# A minibinder against gamma-glutamyl-gamma-aminobutyrate hydrolase

The starting design was a 66-residue minibinder that laid its second strand alongside a strand of the target, gamma-glutamyl-gamma-aminobutyrate hydrolase from Gammaproteobacteria. Its first helix rested against the target's C-terminal helix. All structures and outcomes described here were predicted by computation, and none was measured.

Target sequence: MALINAALERRIPIFAICRGLQELVVATGGTLYRRLFEQPELLEHREDPELPVEQQYAPSHQVEVQEGGLLSQLIPGCNTFWVNSLHGQGAKTLSPQLRVEARAPDGLVEAVSVNDHPFALGVQWHPEWNSSEYAPVAYVVDGFITACQGHHAEKRRR

Starting design: GLYTFVAEDMVIIIDSPSEEIARDFFKSIARKFIANLDEDKEEYLKSGGEFVDEEDEEEFLKFLNN

Predicted structure:
Amino acid sequence: MALINAALERRIPIFAICRGLQELVVATGGTLYRRLFEQPELLEHREDPELPVEQQYAPSHQVEVQEGGLLSQLIPGCNTFWVNSLHGQGAKTLSPQLRVEARAPDGLVEAVSVNDHPFALGVQWHPEWNSSEYAPVAYVVDGFITACQGHHAEKRRR
Amino acid sequence: GLYTFVAEDMVIIIDSPSEEIARDFFKSIARKFIANLDEDKEEYLKSGGEFVDEEDEEEFLKFLNN
Repeated sequence: MALINAALERRIPIFAICRGLQELVVATGGTLYRRLFEQPELLEHREDPELPVEQQYAPSHQVEVQEGGLLSQLIPGCNTFWVNSLHGQGAKTLSPQLRVEARAPDGLVEAVSVNDHPFALGVQWHPEWNSSEYAPVAYVVDGFITACQGHHAEKRRR
Repeated sequence: GLYTFVAEDMVIIIDSPSEEIARDFFKSIARKFIANLDEDKEEYLKSGGEFVDEEDEEEFLKFLNN
């Protein structure tokens, strides 16, 4: 079976980025919009391929962090922040196992987490681009490392 | 491309414009994680991890030797 489901079963922390979020959605039984641009209510989420790469990865839109979830706990005092956007697909339906963690201004799901898991997070943007310079990314990375440490410590007590 | 990094205590799945950017992101996270362990880093590595892909294991081992 898929790596994702094995890691979920073993409660191993997961950080899934861009297509990684889409893999997480599908692996748990959800569906994707195959072509976002065909949805008239959605904004353009694709990069402009005629721009230099650095401009393609520049901040594109804000996301709204959903209350009561993993992201809201990781990024204290921040309800919105800017993200880049370089994708033609996105989450359409989510399994009941997933929680919406953030949405774009058009309502598109931009982040999900797995319920009843220490840390399994998917984000639709690319936090790895200039990651050391952006506080929301730093908070999420620190949270992921903390979860990995917790998993390690739990195994040692056995 | 899509890159998957697997270790005993973490899974990172990145769609990145370059393998180097993906690996640098993974390395920065792994180094911080390992630096905070109570135990000898070499002993942790000998206890192994659950690699699901030979490329992931080879990359992890190469990272630790650099």

Binder Val11, Ile13 and Asp15 made backbone hydrogen bonds with target Pro13, Phe15 and Ile17. From the binder's first helix, Phe25, Ile29 and Phe33 covered a largely nonpolar surface that included target Val141, Phe144, Ile145 and Cys148. Each variant was made from the working design, the best one up to that point, and compared with it. Mutations always refer to the binder.

1. Glu8Ser and Tyr44Gln replaced a loop glutamate salt-bridged to target Lys155 and a first-helix tyrosine resting on target His152. The variant was predicted to bind more weakly and was dropped. Ser8 reached Lys155 only through a backbone hydrogen bond, and Gln44 had no lasting contact. Losing the charge pair, the ring packing or both could have been responsible.

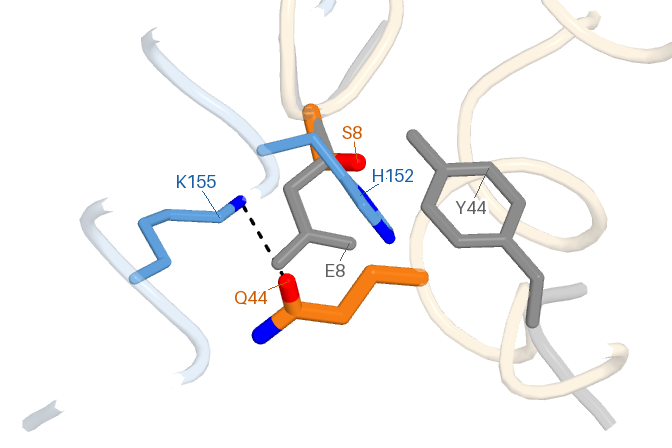
Glu8Ser and Tyr44Gln near target His152 and Lys155, with old side chains in gray, new ones in orange and target residues in blue. Throughout, dashed lines are the polar contacts of just the one model drawn; the text counts only contacts that most of the models share.

2. Val6Ile enlarged a first-strand residue touching target Leu3, while Glu50Arg reversed a loop charge paired with target Arg10. Predicted binding was about the same, and the starting design stayed. Ile6 still met Leu3 and Arg50 left the interface, suggesting that the Arg10 salt bridge added little.

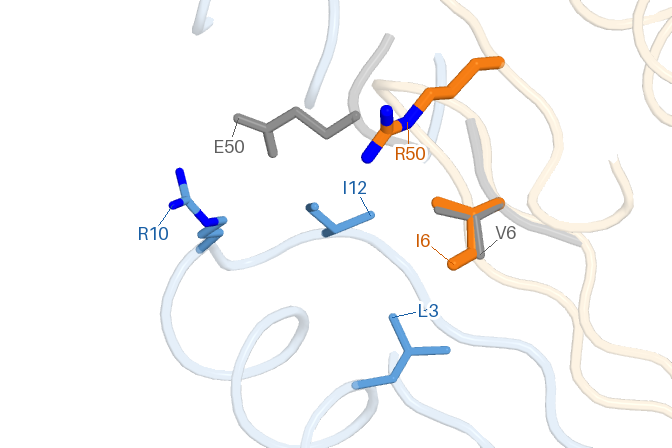
Val6Ile and Glu50Arg with target Leu3, Arg10 and Ile12.

3. Lys32Phe and Asp38Tyr put rings on the first helix, where the lysine had lain against target Ile145 and the aspartate had grazed target Arg156. The pair was predicted to bind more weakly. Phe32 kept the Ile145 contact and Tyr38 only brushed target His152, while binder Glu39 lost its salt bridge to Arg156. The rings apparently added too little to offset losses elsewhere.

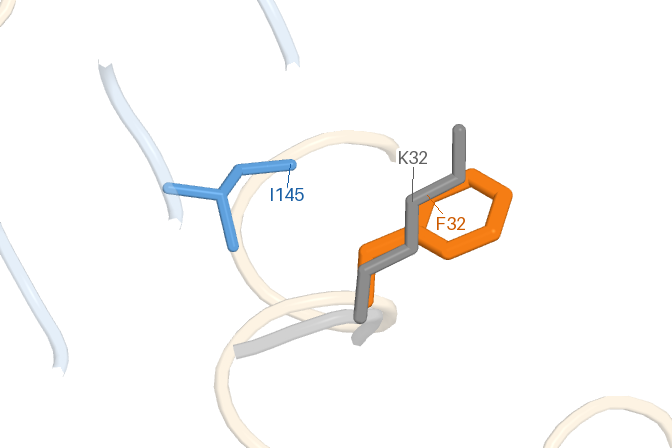
Lys32Phe beside target Ile145.

4. Pro17Val changed a loop residue lying on target Tyr57, and Glu57Asp shortened a second-helix residue with no stable target contact. This variant was predicted to bind more tightly and became the working design. Val17 still lay on Tyr57 and Asp57 remained unengaged, so these contacts did not explain the gain.

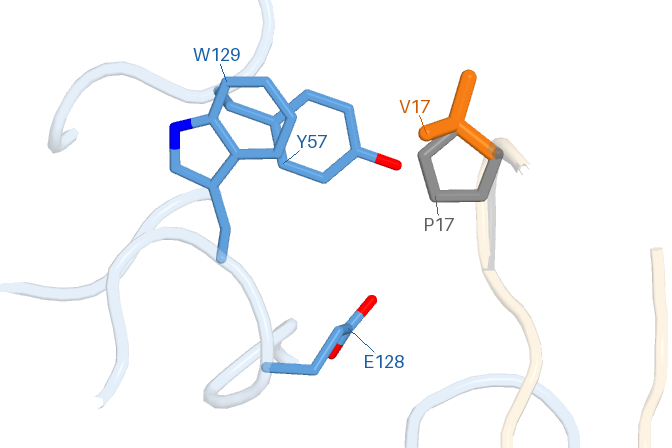
Pro17Val among target Tyr57, Glu128 and Trp129.

5. Val17Pro restored the proline next to target Tyr57, and Asp24Asn neutralized a first-helix residue outside the interface. Little changed in predicted binding, so Val17 was retained. Pro17 touched Tyr57 as before, and Asn24 found no partner. This cast doubt on valine as the sole source of the preceding gain.

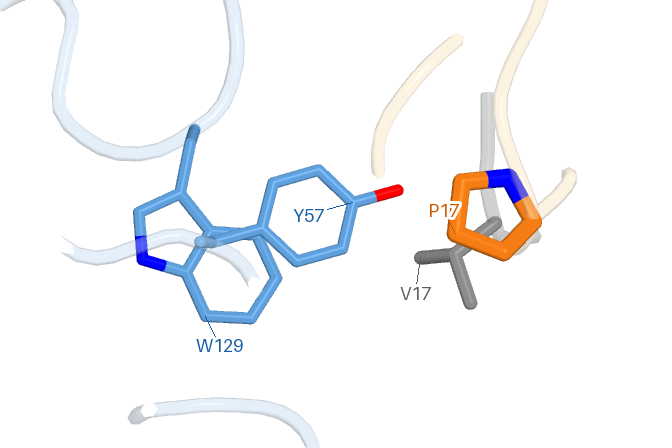
Val17Pro beside target Tyr57 and Trp129.

6. Ile12Asn altered a second-strand residue packed against target Phe144. With it came Glu39His, at a helix residue bonded to target His152 and Arg156. The result was predicted to bind far more weakly, and the binder could not be placed reliably. A polar amide would plausibly suit Phe144 poorly, although removing the acid beside Arg156 may also have mattered.

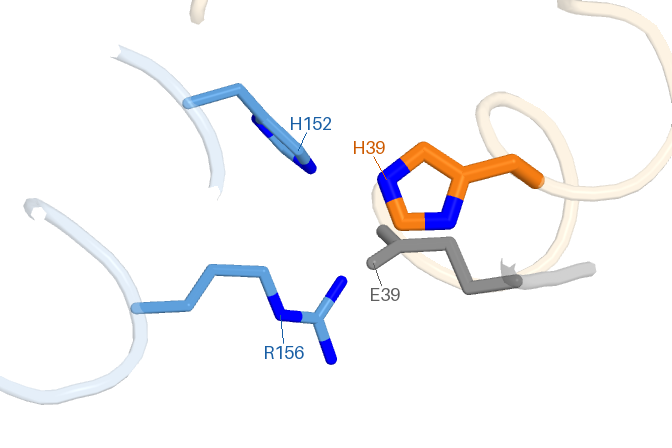
Glu39His laid onto the earlier design's pose, near target His152 and Arg156.

7. Val11Ser and Asp15Gly trimmed the second strand, where the valine paired with the backbone of target Pro13 and Phe15 and the aspartate contacted target Ile17, Cys18, Arg19 and His126. Predicted binding weakened. Strand pairing survived and Ser11 touched target Ile14, but Gly15 kept only the bond to Ile17. Lost packing and a more flexible strand were likely causes.

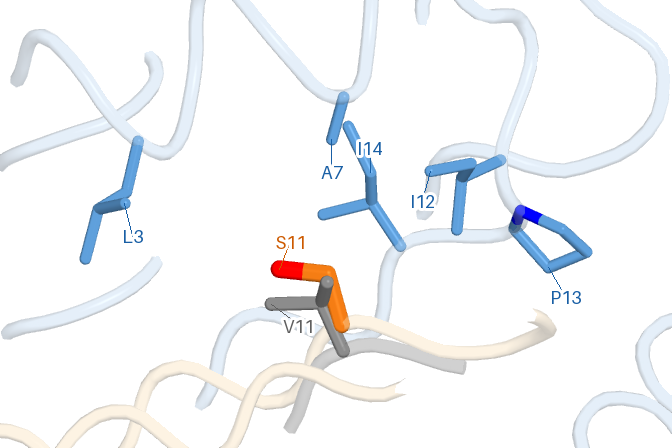
Val11Ser with target Leu3, Ala7, Ile12, Pro13 and Ile14.

8. Val11Ile and Asp15Glu enlarged the same two strand-pairing residues. The variant was predicted to bind about as tightly as the working design and was not adopted. Ile11 added packing against target Ala7 and Ile12, while Glu15 preserved the aspartate's contacts and bonded to the backbone of target Arg19. Both sites seemed to tolerate extra size when their chemistry was conserved.

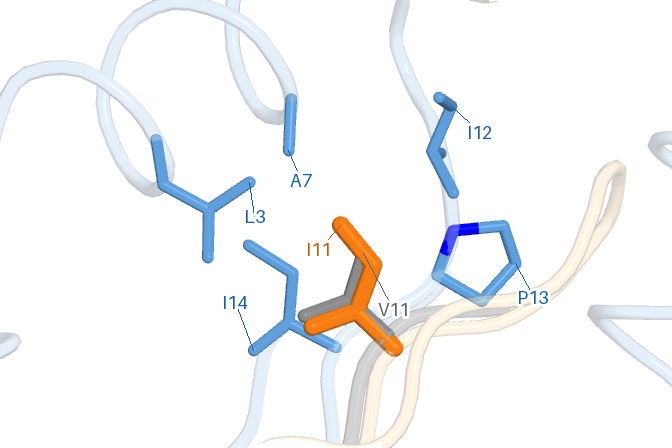
Val11Ile with target Leu3, Ala7, Ile12, Pro13 and Ile14.

9. Lys32Arg and Leu37Val changed first-helix residues resting on target Ile145 and His152, respectively. Predicted to bind more tightly, this variant became the working design. Both contacts persisted, and Arg32 gained a salt bridge to target Asp142, probably through its longer reach. Binder Glu8 also switched from target Lys155 to Arg156, where binder Asp9 joined it, so the benefit may have been spread across several charge pairs.

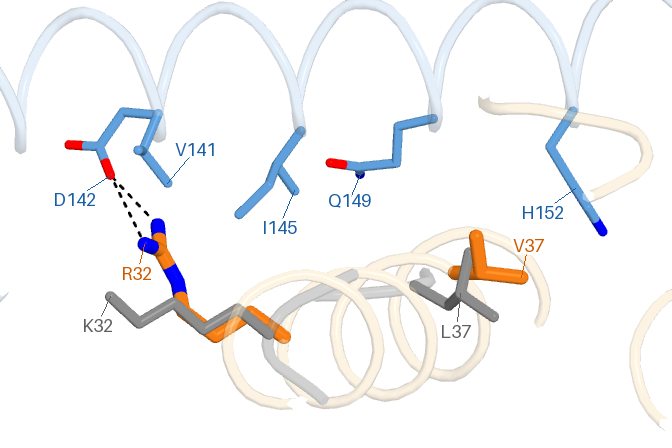
Lys32Arg and Leu37Val along target Val141, Asp142, Ile145, Gln149 and His152.

10. Arg32Met removed the charge facing target Asp142, and Glu50Asp shortened a loop residue that now paired with the backbone of target Arg158. Together they gave a design predicted to bind far more weakly. Met32 still touched target Ile145 but made no salt bridge, Asp50 disengaged, and binder Glu8 and Asp9 lost their bridges to target Arg156. Nonpolar packing at position 32 appeared insufficient, though the two mutations were not separated.

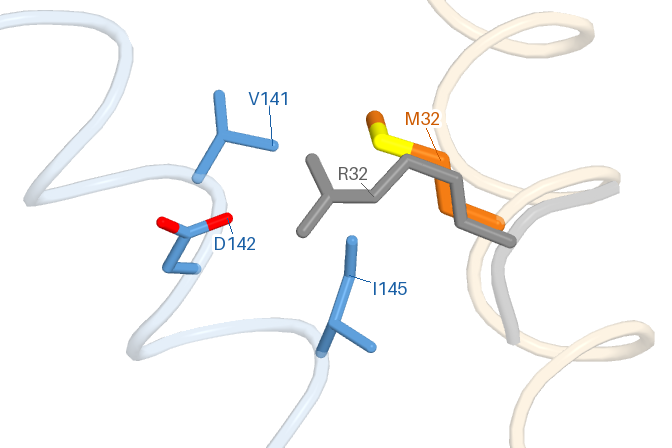
Arg32Met near target Val141, Asp142 and Ile145.

11. Phe25Ser replaced a ring nestled among target Phe15, Ile17, Glu128, Ser131 and Val141, while Glu50Gln changed the partner of target Arg158. Predicted binding fell sharply. Ser25 reached only Glu128, and Gln50 made no lasting contact. Vacating the largely hydrophobic pocket was the likelier cause.

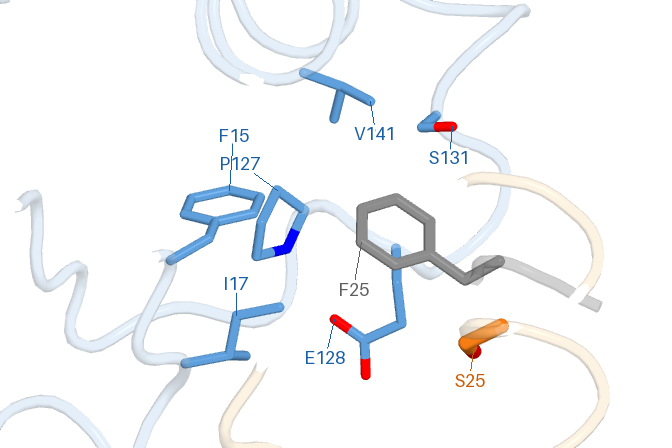
Phe25Ser among target Phe15, Ile17, Pro127, Glu128, Ser131 and Val141.

12. Asp15Trp replaced a strand residue by now salt-bridged to target Arg19, and Phe25Arg replaced the same pocket ring. This variant was predicted to bind much more weakly, with no trustworthy placement from which to read contacts. Burying a charge in the pocket or crowding the strand's end could each have contributed.

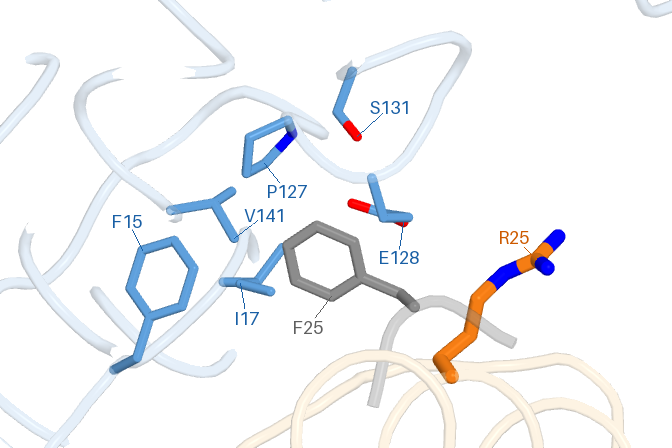
Phe25Arg with target Phe15, Ile17, Glu128 and Val141.

13. Asp9Lys reversed a loop charge engaging target His151, His152 and Arg156, while Ile14Trp enlarged a strand residue touching target Ile17 and Glu128. Binding was predicted to be far weaker, and the binder's position became uncertain. Lysine may have been repelled by the basic end of the target helix, and tryptophan may not have fitted beside the paired strands.

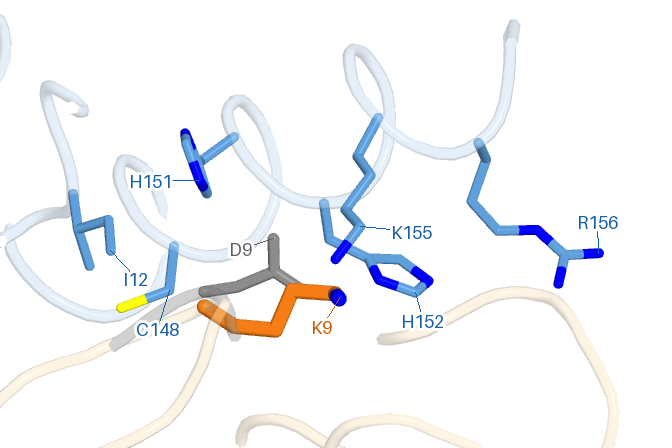
Asp9Lys near target His151, His152, Lys155 and Arg156.

14. Val17Tyr and Glu50Tyr changed loop residues, the first touching target Tyr57 and Trp129 and the second target Arg158. Predicted binding held steady, and the working design stayed. Tyr17 lay against target Val53 and Tyr57, while Tyr50 lost contact. The Arg158 interaction therefore looked dispensable, unless Tyr17 made up for it.

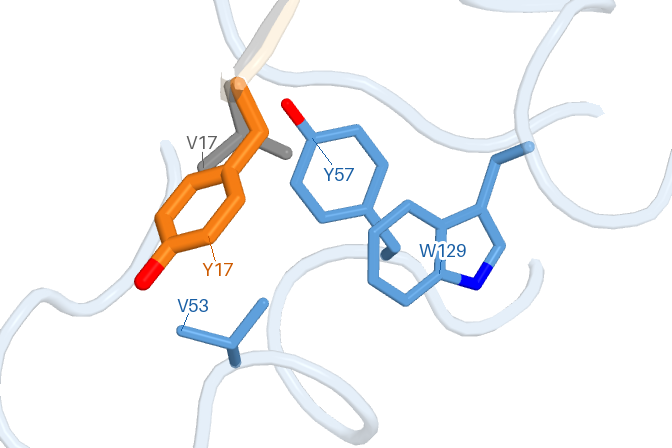
Val17Tyr beside target Val53, Tyr57 and Trp129.

15. Asn36Gly removed a first-helix side chain hydrogen-bonded to target Gln149, and Glu50Ile replaced the residue against target Arg158. The pair was predicted to bind more weakly. Gly36 hardly reached Gln149, Ile50 had no stable partner, and binder Tyr44 lost its hold on the target's tail. Glycine plausibly cost helix stability as well as the hydrogen bond.

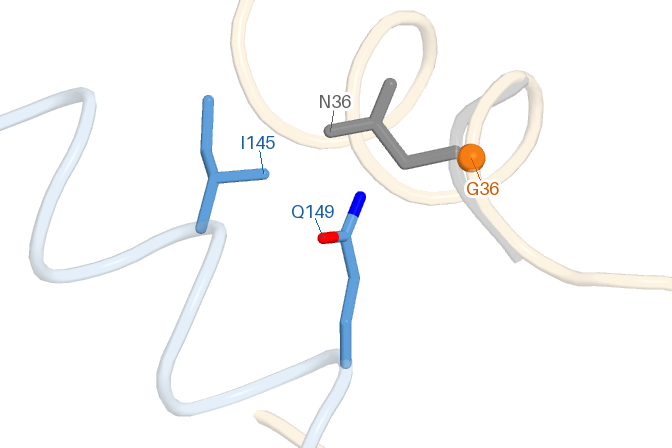
Asn36Gly near target Ile145 and Gln149.

16. Asp15His changed the acid paired with target Arg19, and Phe51Ala removed a loop ring lying on target His152, Arg156 and Arg157. The prediction was for weaker binding. His15 kept the backbone bonds and packing but not the salt bridge, and Ala51 no longer held the target. Either loss could have accounted for the decline.

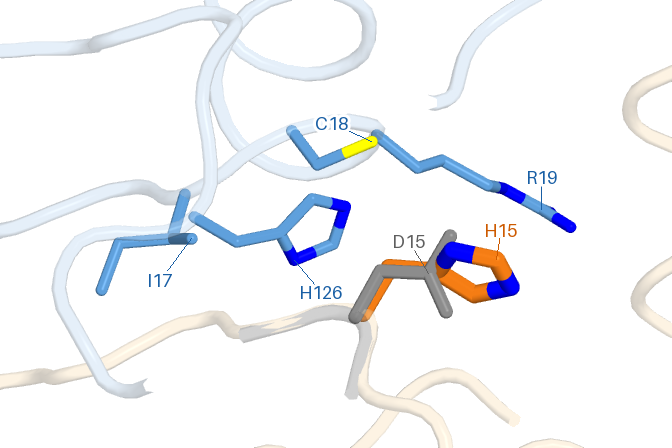
Asp15His with target Ile17, Cys18, Arg19 and His126.

17. Asp9Leu replaced the acid engaging target His151, His152 and Arg156, while Tyr44Phe altered a residue that touched target Arg157 and bonded to the backbone of target Arg158. The variant was predicted to bind far more weakly, and no dependable arrangement of the complex emerged. Both mutations removed hydrogen-bonding groups, which the target's polar C-terminal region probably favored.

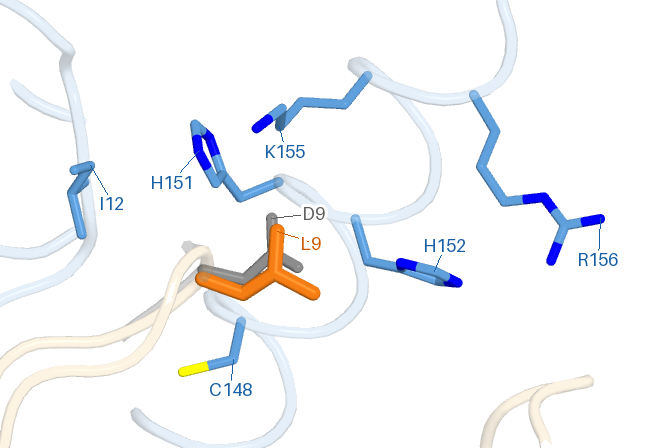
Asp9Leu near target Cys148, His151, His152 and Arg156.

18. Glu8Thr removed an acid salt-bridged to target Arg156, and Asp56Trp enlarged a second-helix residue with no regular partner. Predicted binding was essentially unchanged, and neither mutation was kept. Thr8 only skimmed the target, whereas Trp56 settled on target His152. Either the Glu8 bridge mattered little or the new packing compensated for it.

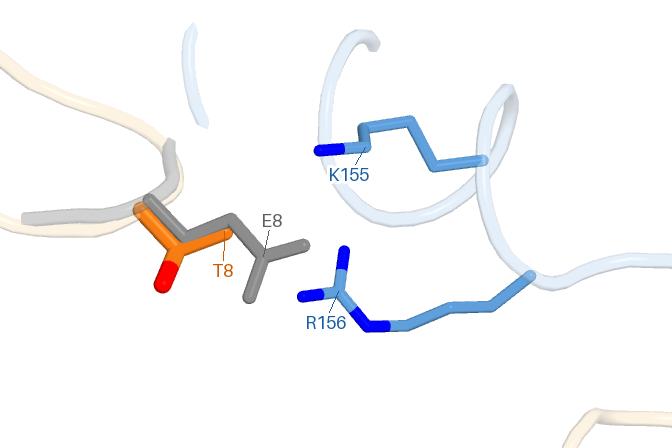
Glu8Thr beside target Lys155 and Arg156.

19. Phe25Tyr added a hydroxyl to the ring between target Phe15, Ile17 and Val141, and Phe33Leu shrank a helix residue covering target Cys148, Gln149 and His152. This design was predicted to bind much more weakly. Tyr25 touched target Pro127 in place of Val141, and Leu33 no longer reached His152. The hydroxyl may have displaced the ring within its pocket, compounding the lost packing at position 33.

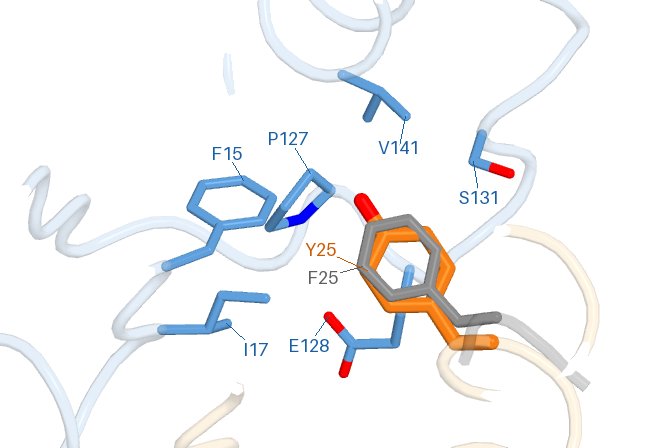
Phe25Tyr among target Phe15, Ile17, Pro127, Glu128, Ser131 and Val141.

The best design overall was variant 9, which carried Pro17Val, Lys32Arg, Leu37Val and Glu57Asp. It was predicted to bind far more tightly than the starting design, and its interface was modelled with confidence.

Final design: GLYTFVAEDMVIIIDSVSEEIARDFFKSIARRFIANVDEDKEEYLKSGGEFVDEEDDEEFLKFLNN

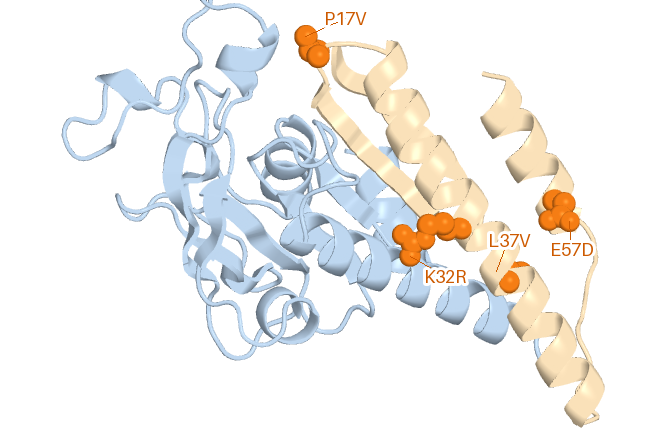
The whole final complex, with the target in pale blue, the binder in pale orange and side chains that differ from the start as orange spheres.

Because mutations came in pairs, preferences at single positions remained inferences. The predictions favored a binder whose strand paired with the target through positions 11, 13 and 15, with aliphatic side chains at 12 and 14 and phenylalanines at helix positions 25 and 33. Around that core they favored complementary polar groups: aspartate at 9 for target His151, His152 and Arg156, an acid at 15 for target Arg19, arginine at 32 for target Asp142, and asparagine at 36 for target Gln149. Binder Tyr44 and Phe51 also appeared worth keeping against the target's tail, while position 17 accepted varied side chains.

The predictions went against variants that put polar or charged groups at binder positions 12 or 25, tryptophan or glycine in the pairing strand, or side chains lacking the matching charge at 9 or 32.